The surface covered by the binder was a largely helical face near the N-terminus of a HigB family toxin, from a type II toxin-antitoxin system of Duganella. The binder was a nanobody (VHH). Both chains are numbered sequentially, without an antibody numbering scheme. All structures and binding effects described here were computed, and none was measured.

Target sequence: MRLVSLKVLKDFCSRRPDASGSVRQWAQRIDSITPGNFSELRSFFGSVDHISPFTVFNLGGNKFRLIATVHYASGAVFIRWMLTHAEYDKWTRRYLQGKIKK

Starting binder sequence: QVQLQESGGGLVMTGGSLRLSCAVSGRTSNIGAAAWFRQAPGKEREFVSGMDWNSGTTYSADSVKDRFTISRDKTKNTVYLQMNSLKPEDTAVYYCAAGLFWLDDYYYSEDLYIYWGQGTQVTVSS

Structure prediction before any mutation:
Amino acid sequence: MRLVSLKVLKDFCSRRPDASGSVRQWAQRIDSITPGNFSELRSFFGSVDHISPFTVFNLGGNKFRLIATVHYASGAVFIRWMLTHAEYDKWTRRYLQGKIKK
Amino acid sequence: QVQLQESGGGLVMTGGSLRLSCAVSGRTSNIGAAAWFRQAPGKEREFVSGMDWNSGTTYSADSVKDRFTISRDKTKNTVYLQMNSLKPEDTAVYYCAAGLFWLDDYYYSEDLYIYWGQGTQVTVSS
């Protein structure tokens, strides 16, 4: 699939260089696949969640969360957030409060 | 996807020069970093020279800094390594690599580079 908004990953890896290997492995896999829906996408990853309208990927053995909107018809992944586990806990609270711009 | 293909390797005498080329094809708009690595027999692969794809800023390993120059042609999507004053210790397989983005404190790490060529052999003889 095509990756959009790589700046999100660049900014995160600038402050957390230890994520760079996990980002590389994720990017290699996502670049090599063309799933038609979430069920197929999930089959390529050990742990992936859907929190409408977002798809949440676990990276680095749960150290990191990549939050994206996946457009299956166009084959594109729009990267919205790259977060640590602690940041993701805060993000989910904001999501449930309706404070996350869709 | 992005594909990388090295060319220009070969046999050269000590003190000679060689220019390696790396053709970059596919979805090249996602390339933000390029580098050359090398691996000599029995050794770990090591960083040689790298470039921030957008700014054109370059960095080279201390062992090659005065002899090797990385460059690019954005219109041809090609990365070059000009190698001058070659020594027998420069004998290695040379790999072109590309990544999504450049990091000033991490450009030398293989972890930054997603795409790799198959390598080209450089042999420097006395």
């Amino acid at each position: 699939m095509r990756l959009v908004s790589l700046k999100v990953l660049k900014d995160f890896c600038s402050r957390r260089p230890d994520a760079s290997g996990s980002v590389r492995q994720w990017a290699q896999r996502i670049d090599s696949i063309t799933p038609g829906n979430f069920s197929e996408l999930r089959s390529f990853f050990g742990s992936v969640d859907h929190i409408s309208p977002f798809t949440v990927f676990n990276l680095g053995g749960n150290k990191f969360r990549l939050i994206a909107t996946v457009h299956y018809a166009s084959g594109a992944v729009f990267i919205r957030w790259m977060l640590t586990h602690a940041e993701y806990d805060k993000w989910t609270r904001r999501y449930l409060q309706g404070k996350i711009k869709k | 996807q992005v594909q990388l293909q090295e060319s220009g390797g070969g046999l050269v005498m000590t003190g000679g020069s060689l220019r390696l080329s790396c053709a970059v094809s596919g979805r090249t708009s996602n390339i933000g970093a390029a580098a050359w690595f090398r691996q000599a027999p029995g050794k770990e692969r090591e960083f040689v020279s790298g470039m921030d794809w957008n700014s054109g800023t370059t960095y080279s390993a201390d062992s090659v800094k005065d002899r090797f120059t990385i460059s690019r042609d954005k219109t041809k999507n090609t990365v070059y390594l000009q190698m001058n004053s070659l020594k027998p210790e420069d004998t290695a397989v040379y790999y072109c690599a590309a990544g999504l983005f450049w990091l000033d404190d991490y450009y030398y790490s293989e972890d930054l580079y997603i795409y790799w060529g198959q390598g080209t052999q450089v042999t420097v003889s006395s």

At the outset, the binder's CDR3 supplied most of the interface. Its Leu100 lay against target Leu6, Phe101 against Leu9, Lys10 and Cys13, and Leu103 against Cys13 and Ser14. Further along the loop, Tyr106 met target Pro17 and Ser20, Asp111 met Ser20 and Gly21, and Ile114 met Arg24 and Gln28. Outside CDR3, binder Asn30 touched target Leu6, and framework Gln1 touched target Asp31. Each step mutated the current lead, initially this design, and was judged against it.

For predicted binding to the target, N54K in CDR2 was inconsequential, and the current lead was unchanged. Neither asparagine nor lysine made a lasting contact with the toxin, so the added length and positive charge apparently had nothing to act on.

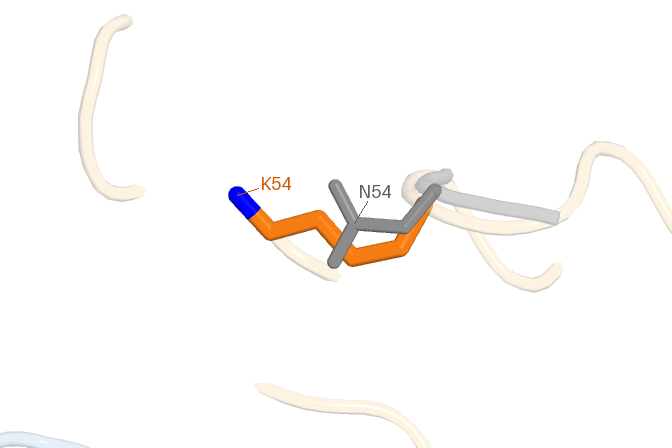
N54K, with no target residue near enough to draw; close-ups show the old side chain in gray, the new one in orange and target residues in blue. Here and below, any dashes link polar atoms that lie close in one sampled model; the text goes by what most predictions agree on, which may be fewer bonds.

With F101Q in CDR3, the binder was predicted to bind far worse, and the mutation was discarded. The phenyl ring had rested on target Leu9, Lys10 and Cys13, whereas the glutamine variant could not be placed reliably. A polar amide is probably a poor substitute on this largely nonpolar patch, to which lysine can contribute its hydrocarbon stem.

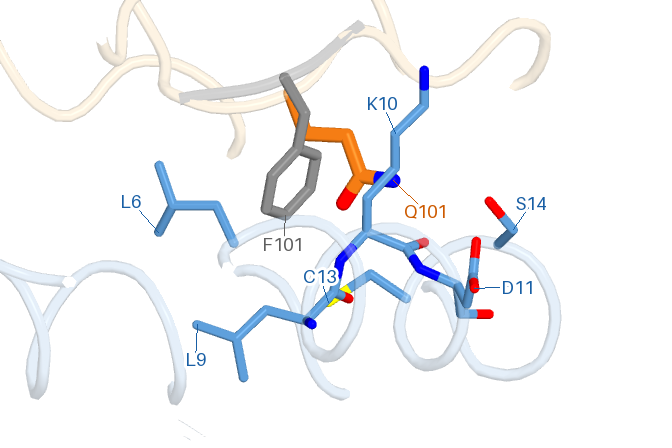
F101Q laid onto the earlier design's pose, with target Leu6, Leu9, Lys10, Asp11, Cys13 and Ser14.

Introduced together, S29Y/I114L gave an improved predicted affinity, and this variant became the current lead. In CDR1, Ser29 had made no stable contact, but the larger tyrosine reached target Arg2. In CDR3, Leu114 preserved the isoleucine's packing against target Arg24 and Gln28 and its backbone hydrogen bond to Gln28, while also reaching Ala27. The backbone of binder Asp111 gained a hydrogen bond to target Arg24. Both mutations extended the packing, and their contributions could not be separated.

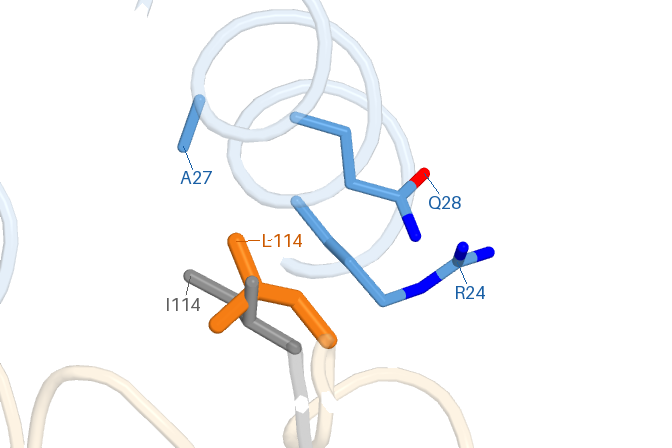
I114L, with target Arg24, Ala27 and Gln28.

In the next step, F101Y was harmful to predicted binding and was not kept. Tyrosine lay against target Leu9, Lys10 and Cys13 just as phenylalanine had, so the contacts alone did not explain the decline. One possibility is that the hydroxyl paid a cost for shedding water in nonpolar surroundings.

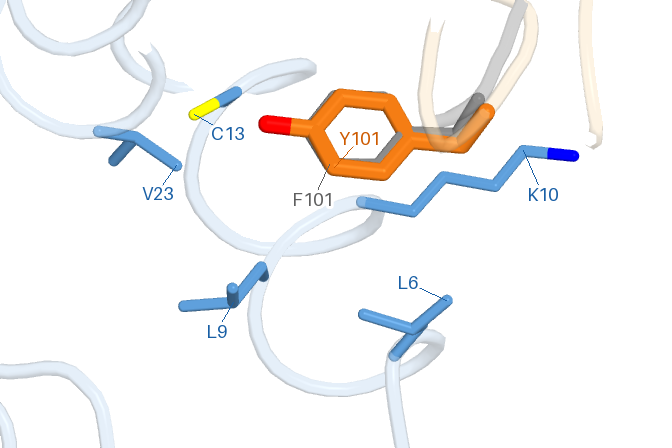
F101Y, with target Leu6, Leu9, Lys10, Cys13 and Val23.

As for D111W in CDR3, the modelled binder ended up binding far worse, and the current lead stood. Aspartate had sat against target Ser20 and Gly21, with its backbone bonded to Arg24. No dependable pose emerged with tryptophan. The bulky indole may not have fitted so close to the helix, and the lost negative charge near Arg24 may also have mattered.

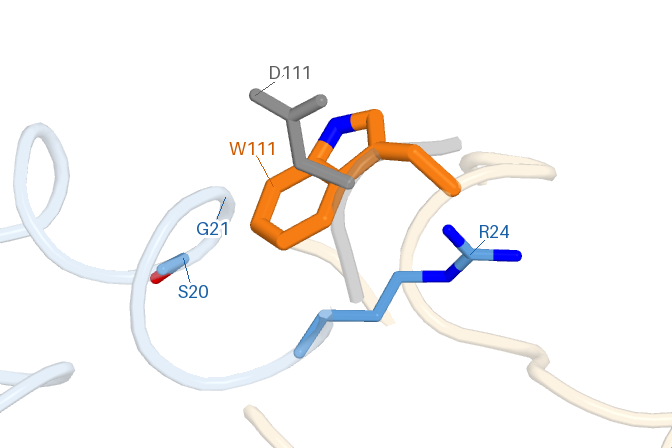
D111W, with target Ser20, Gly21 and Arg24.

The CDR3 mutation Y113S raised the predicted affinity and was carried forward. Both tyrosine and serine only grazed target Arg24, and the differences lay elsewhere. Binder Tyr29 gained packing against target Met1, and binder Asn30 formed hydrogen bonds to the backbone of target Met1 and Leu3. Meanwhile, binder Leu100, Leu103 and Tyr106 lost contact with target Leu6, Ser14 and Pro17, respectively. Removing the ring may have let the binder settle toward the toxin's N-terminus.

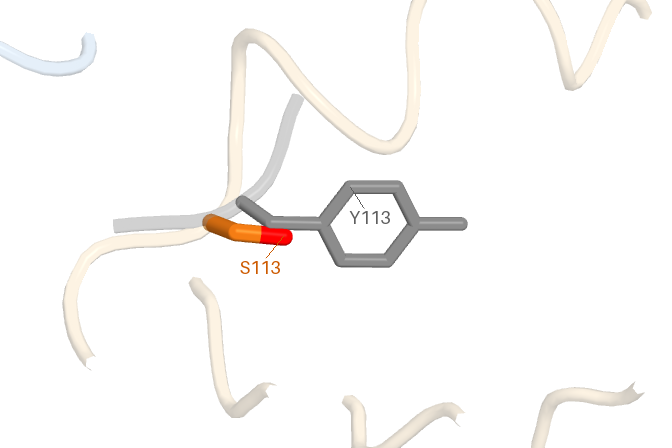
Y113S, with no target residue near enough to draw.

For computed binding, Y115R in CDR3 was very harmful, and it was dropped. Tyr115 of the current lead formed a hydrogen bond to target Asp31. Although arginine could in principle pair with that carboxylate, the variant had no well-defined binding mode. This suggested that the reach and rigidity of tyrosine mattered more than an opposite charge.

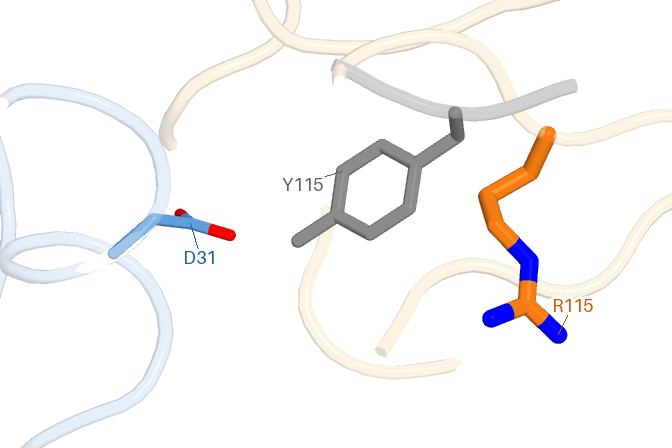
Y115R, with target Asp31.

With L100T in CDR3, the binder was expected to bind worse, so leucine was retained. Leucine had packed against target Ala27. Threonine touched target Leu6 instead, while binder Leu114 picked up contact with Ala27. The shorter, partly polar side chain probably filled the space between these nonpolar target residues less well.

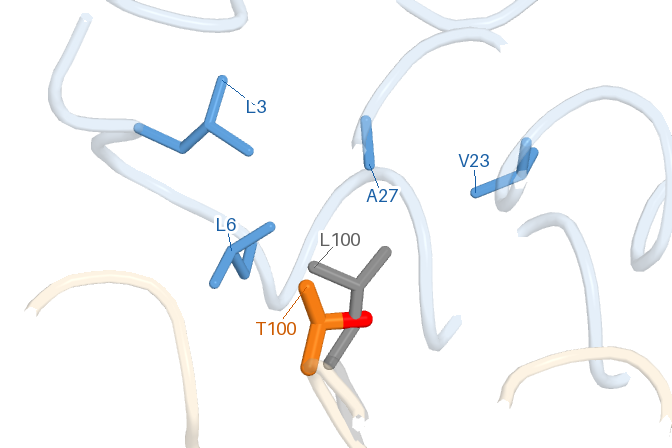
L100T, with target Leu3, Leu6, Val23 and Ala27.

Introduced into CDR1, Y29E severely compromised the predicted affinity and was not adopted. Tyrosine had covered target Met1 and Arg2, and with glutamate the complex could not be modelled with confidence. A possible salt bridge to Arg2 appeared to be no replacement for the broad face of the ring.

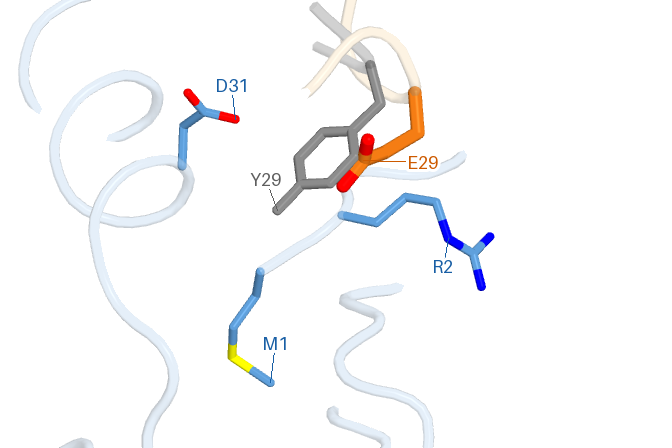
Y29E, with target Met1, Arg2 and Asp31.

At the same position, Y29L was also very harmful to predicted binding, and tyrosine stayed. Leucine only brushed target Arg2 and no longer packed against Met1, and binder Arg27 lost its hydrogen bond to the backbone of target Asp31. Hydrophobicity alone thus seemed insufficient, consistent with a need for a long, flat side chain beside the arginine.

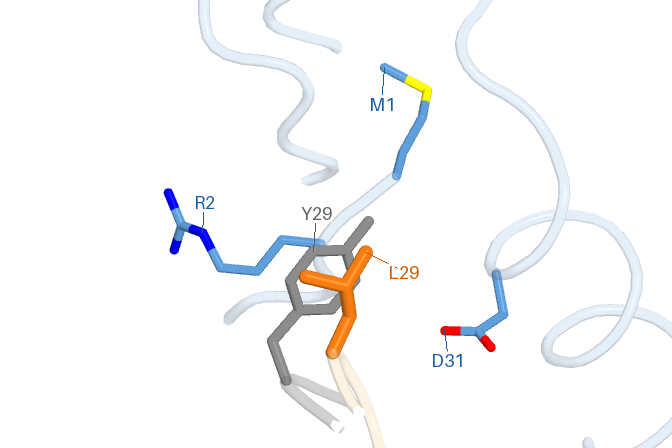
Y29L, with target Met1, Arg2 and Asp31.

As for F101L, the binder was predicted to bind about as well as before, and the current lead was kept. The pose shifted, however, with Leu101 leaving the site at target Leu9, Lys10 and Cys13 for Leu6 and Ala27. Binder Leu100 gained packing against target Gln28 and Asp31 and a backbone hydrogen bond to Arg24. Binder Leu103 lost target Cys13, and binder Asp111 lost its contacts with target Ser20 and Arg24. The new contacts seemingly offset the losses.

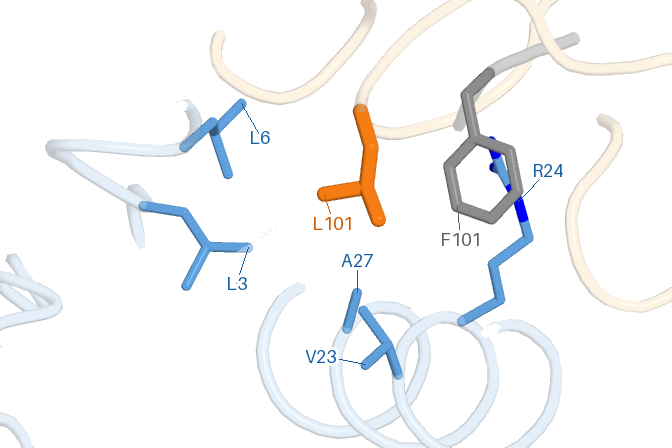
F101L, with the old binder laid onto the new pose beside target Leu3, Leu6, Val23, Arg24 and Ala27.

The mutation Y115L gave a greatly reduced predicted affinity and was set aside. Leucine has no side-chain group able to replace the tyrosine's hydrogen bond to target Asp31, and no reliable pose was found. Together with the arginine result, this pointed to a need for both the ring and its hydroxyl, although their roles were not separated.

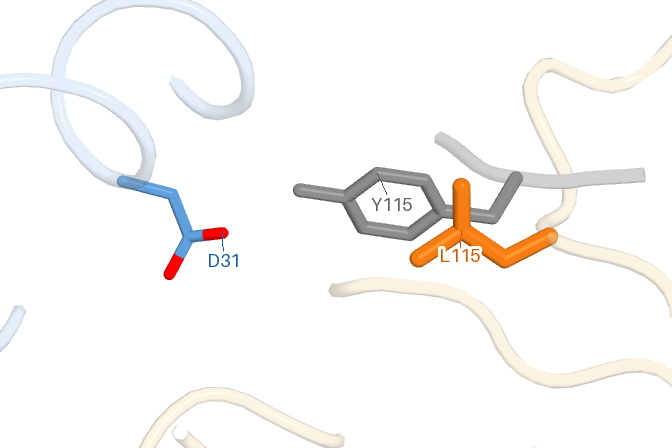
Y115L, with target Asp31.

For modelled binding, L114Y was strongly detrimental, and leucine remained. Tyrosine still touched target Gln28 but lost the backbone hydrogen bond to it and the packing against Arg24. As the pose shifted, binder Phe101 exchanged target Leu9 and Lys10 for Leu6 and Val23, binder Leu103 left target Cys13, and binder Leu100 met target Asp31. The ring was probably too large for a site that had accommodated isoleucine and leucine.

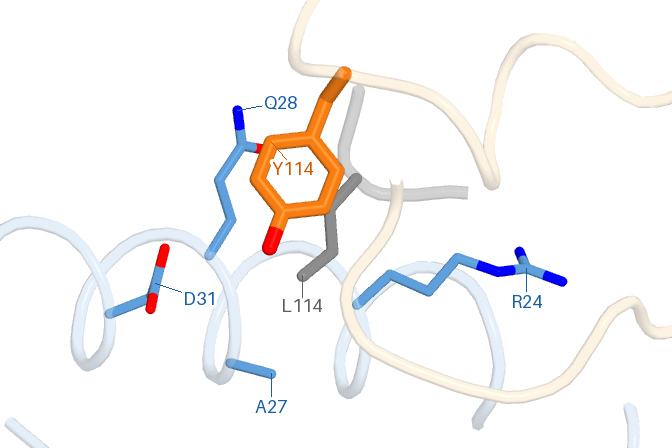
L114Y, with target Arg24, Ala27, Gln28 and Asp31.

With L100F, the binder ended up binding far worse in the prediction, and the mutation was not retained. Phenylalanine reached target Leu3 and Leu6 in addition to Ala27. However, binder Asp111 lost target Ser20, and binder Leu114 lost both its packing against target Arg24 and its backbone hydrogen bond to Gln28. The ring may have wedged the rest of CDR3 away from the helix, so that broader local contact came at a net cost.

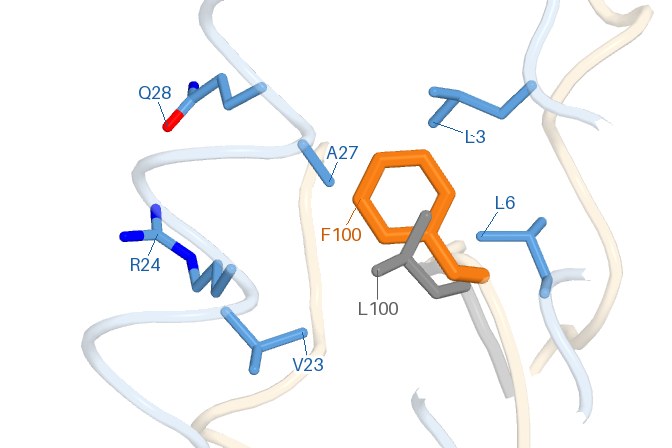
L100F, with target Leu3, Leu6, Val23, Arg24, Ala27 and Gln28.

Introduced as a pair, N30H/D111E sharply lowered the computed affinity, and the current lead was unchanged. In CDR1, histidine kept the asparagine's hydrogen bonds to target Asp31 and to the backbone of Met1 and Leu3, and it extended the packing from Leu3 to Arg2 and Asp31. Glu111 kept the aspartate's contacts with target Ser20 and Arg24. Binder Tyr29 lost target Met1, but this hardly explained so large a decline, and the step alone could not assign it to either mutation.

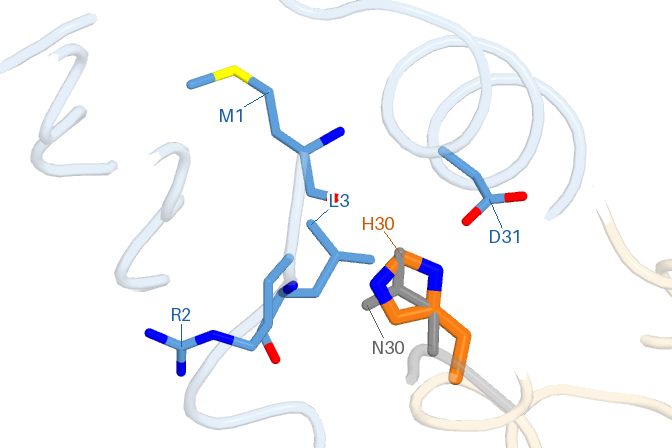
N30H, with target Met1, Arg2, Leu3 and Asp31.

For predicted binding, N30K/D111T was very harmful, and neither mutation was kept. The variant yielded no trustworthy pose. Lysine lacks the compact amide with which Asn30 had bonded to target Met1, Leu3 and Asp31, while threonine removed a negative charge near target Arg24. Either change, or both, could have been responsible.

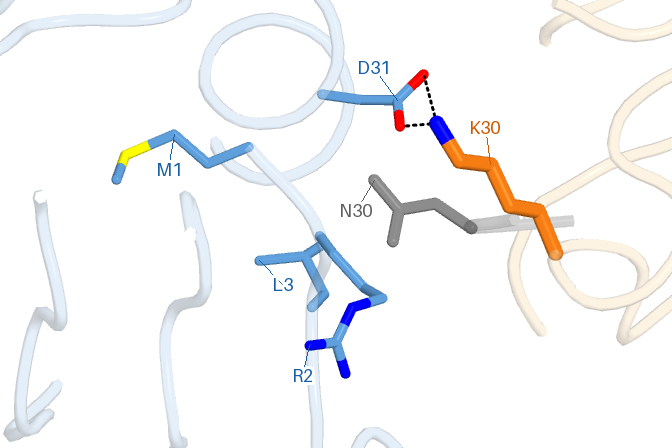
N30K, with target Met1, Arg2, Leu3 and Asp31.

As for S113D, the binder was predicted to bind much worse, and serine was retained. Serine had made only marginal contact with target Arg24, yet the aspartate variant could not be positioned with any certainty. The contacts offered no explanation, although a charge here might have disturbed the conformation of CDR3.

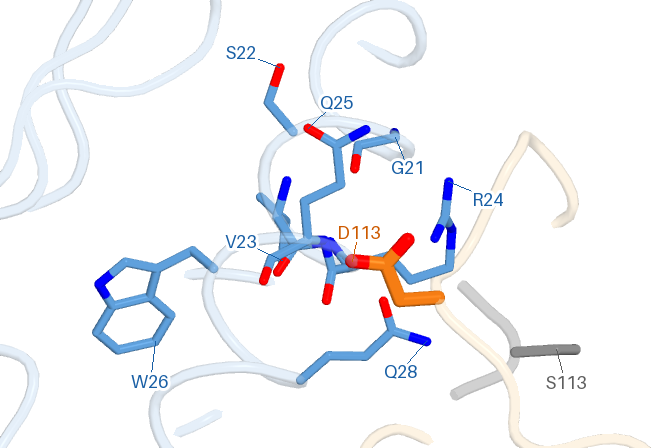
S113D laid onto the earlier design's pose, with target Gly21 through Trp26 and Gln28.

Introduced alone, D111E gave an improved predicted affinity and produced a new current lead. Glutamate kept the backbone hydrogen bond to target Arg24 and gave up the packing against Ser20, so the gain was not evident from its contacts. The longer side chain may have placed its charge more favorably. Because this variant differed from N30H/D111E only at position 30, the earlier decline could now be attributed to histidine, which perhaps crowded the toxin's N-terminus.

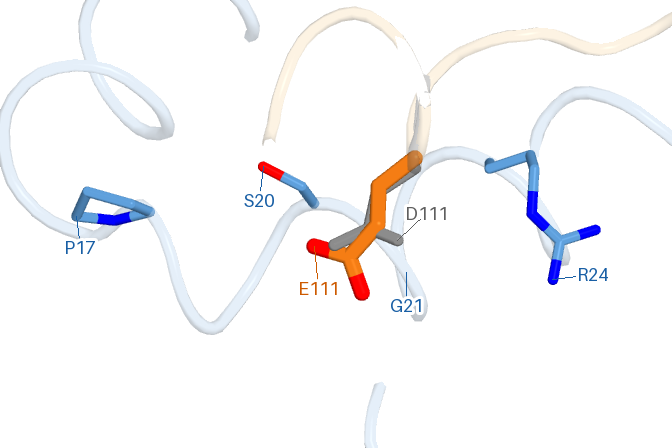
D111E, with target Pro17, Ser20, Gly21 and Arg24.

For computed binding, F101Y/L103K in CDR3 was highly detrimental and was not carried forward. The binder adopted a different pose, in which Tyr101 abandoned target Leu9, Lys10 and Cys13 and formed hydrogen bonds to target Asp89 and Arg93. Lys103 found no stable partner, whereas leucine had packed against target Cys13. F101Y alone had left the ring on its original patch in an earlier lead, so the lysine, or the combination, probably undermined this nonpolar contact.

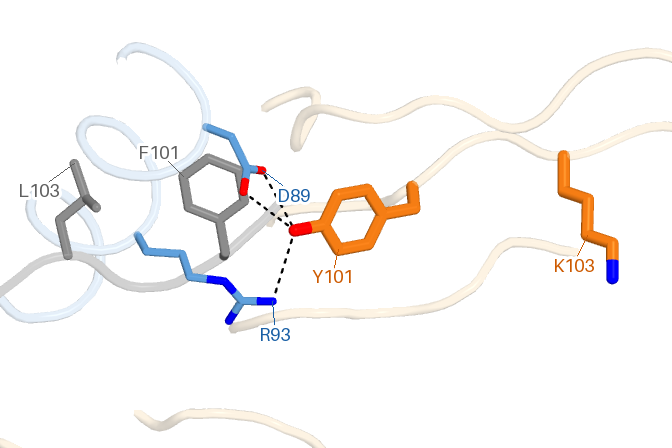
F101Y/L103K, with the old binder laid onto the new pose beside target Asp89 and Arg93.

The best design overall carried S29Y/D111E/Y113S/I114L. It was predicted to bind far better than the starting nanobody, and its interface was modelled with confidence.

Final binder sequence: QVQLQESGGGLVMTGGSLRLSCAVSGRTYNIGAAAWFRQAPGKEREFVSGMDWNSGTTYSADSVKDRFTISRDKTKNTVYLQMNSLKPEDTAVYYCAAGLFWLDDYYYSEELSLYWGQGTQVTVSS

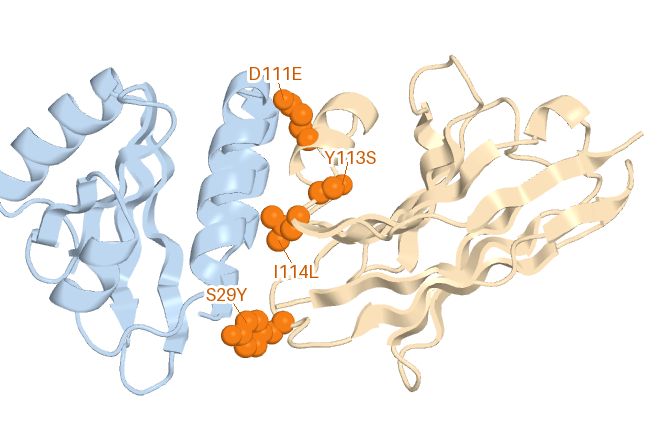
The whole final complex, with the target in pale blue, the binder in pale orange and the side chains that differ from the start as orange spheres.

At the toxin's N-terminus, the predictions favored an aromatic Tyr29 on the binder, covering target Met1 and Arg2, and a compact Asn30 bonding to target Asp31 and the backbone of Met1 and Leu3. Target Asp31 also engaged binder Tyr115 and, through its own backbone, binder Arg27. Glutamate or leucine at binder position 29, histidine at 30, and arginine or leucine at 115 were all disfavored.

Along the target's helices, the predictions favored nonpolar side chains of closely matched size. Binder Leu100 suited target Leu6 and Ala27, Phe101 suited Leu9, Lys10 and Cys13, Leu103 lay against Cys13, and Leu114 fitted against Arg24, Ala27 and Gln28. Leucine at 101 was tolerated, but in a shifted pose. These contacts were supported by hydrogen bonds from the backbone of binder Trp102, Glu111 and Leu114 to target Lys10, Arg24 and Gln28, respectively, and by binder Leu112 against target Ser20. Beside target Arg24, glutamate was preferred at binder position 111 and a small, neutral serine at 113. The predictions argued against polar groups at 100 and 101, aromatic bulk at 100, 111 and 114, and aspartate at 113.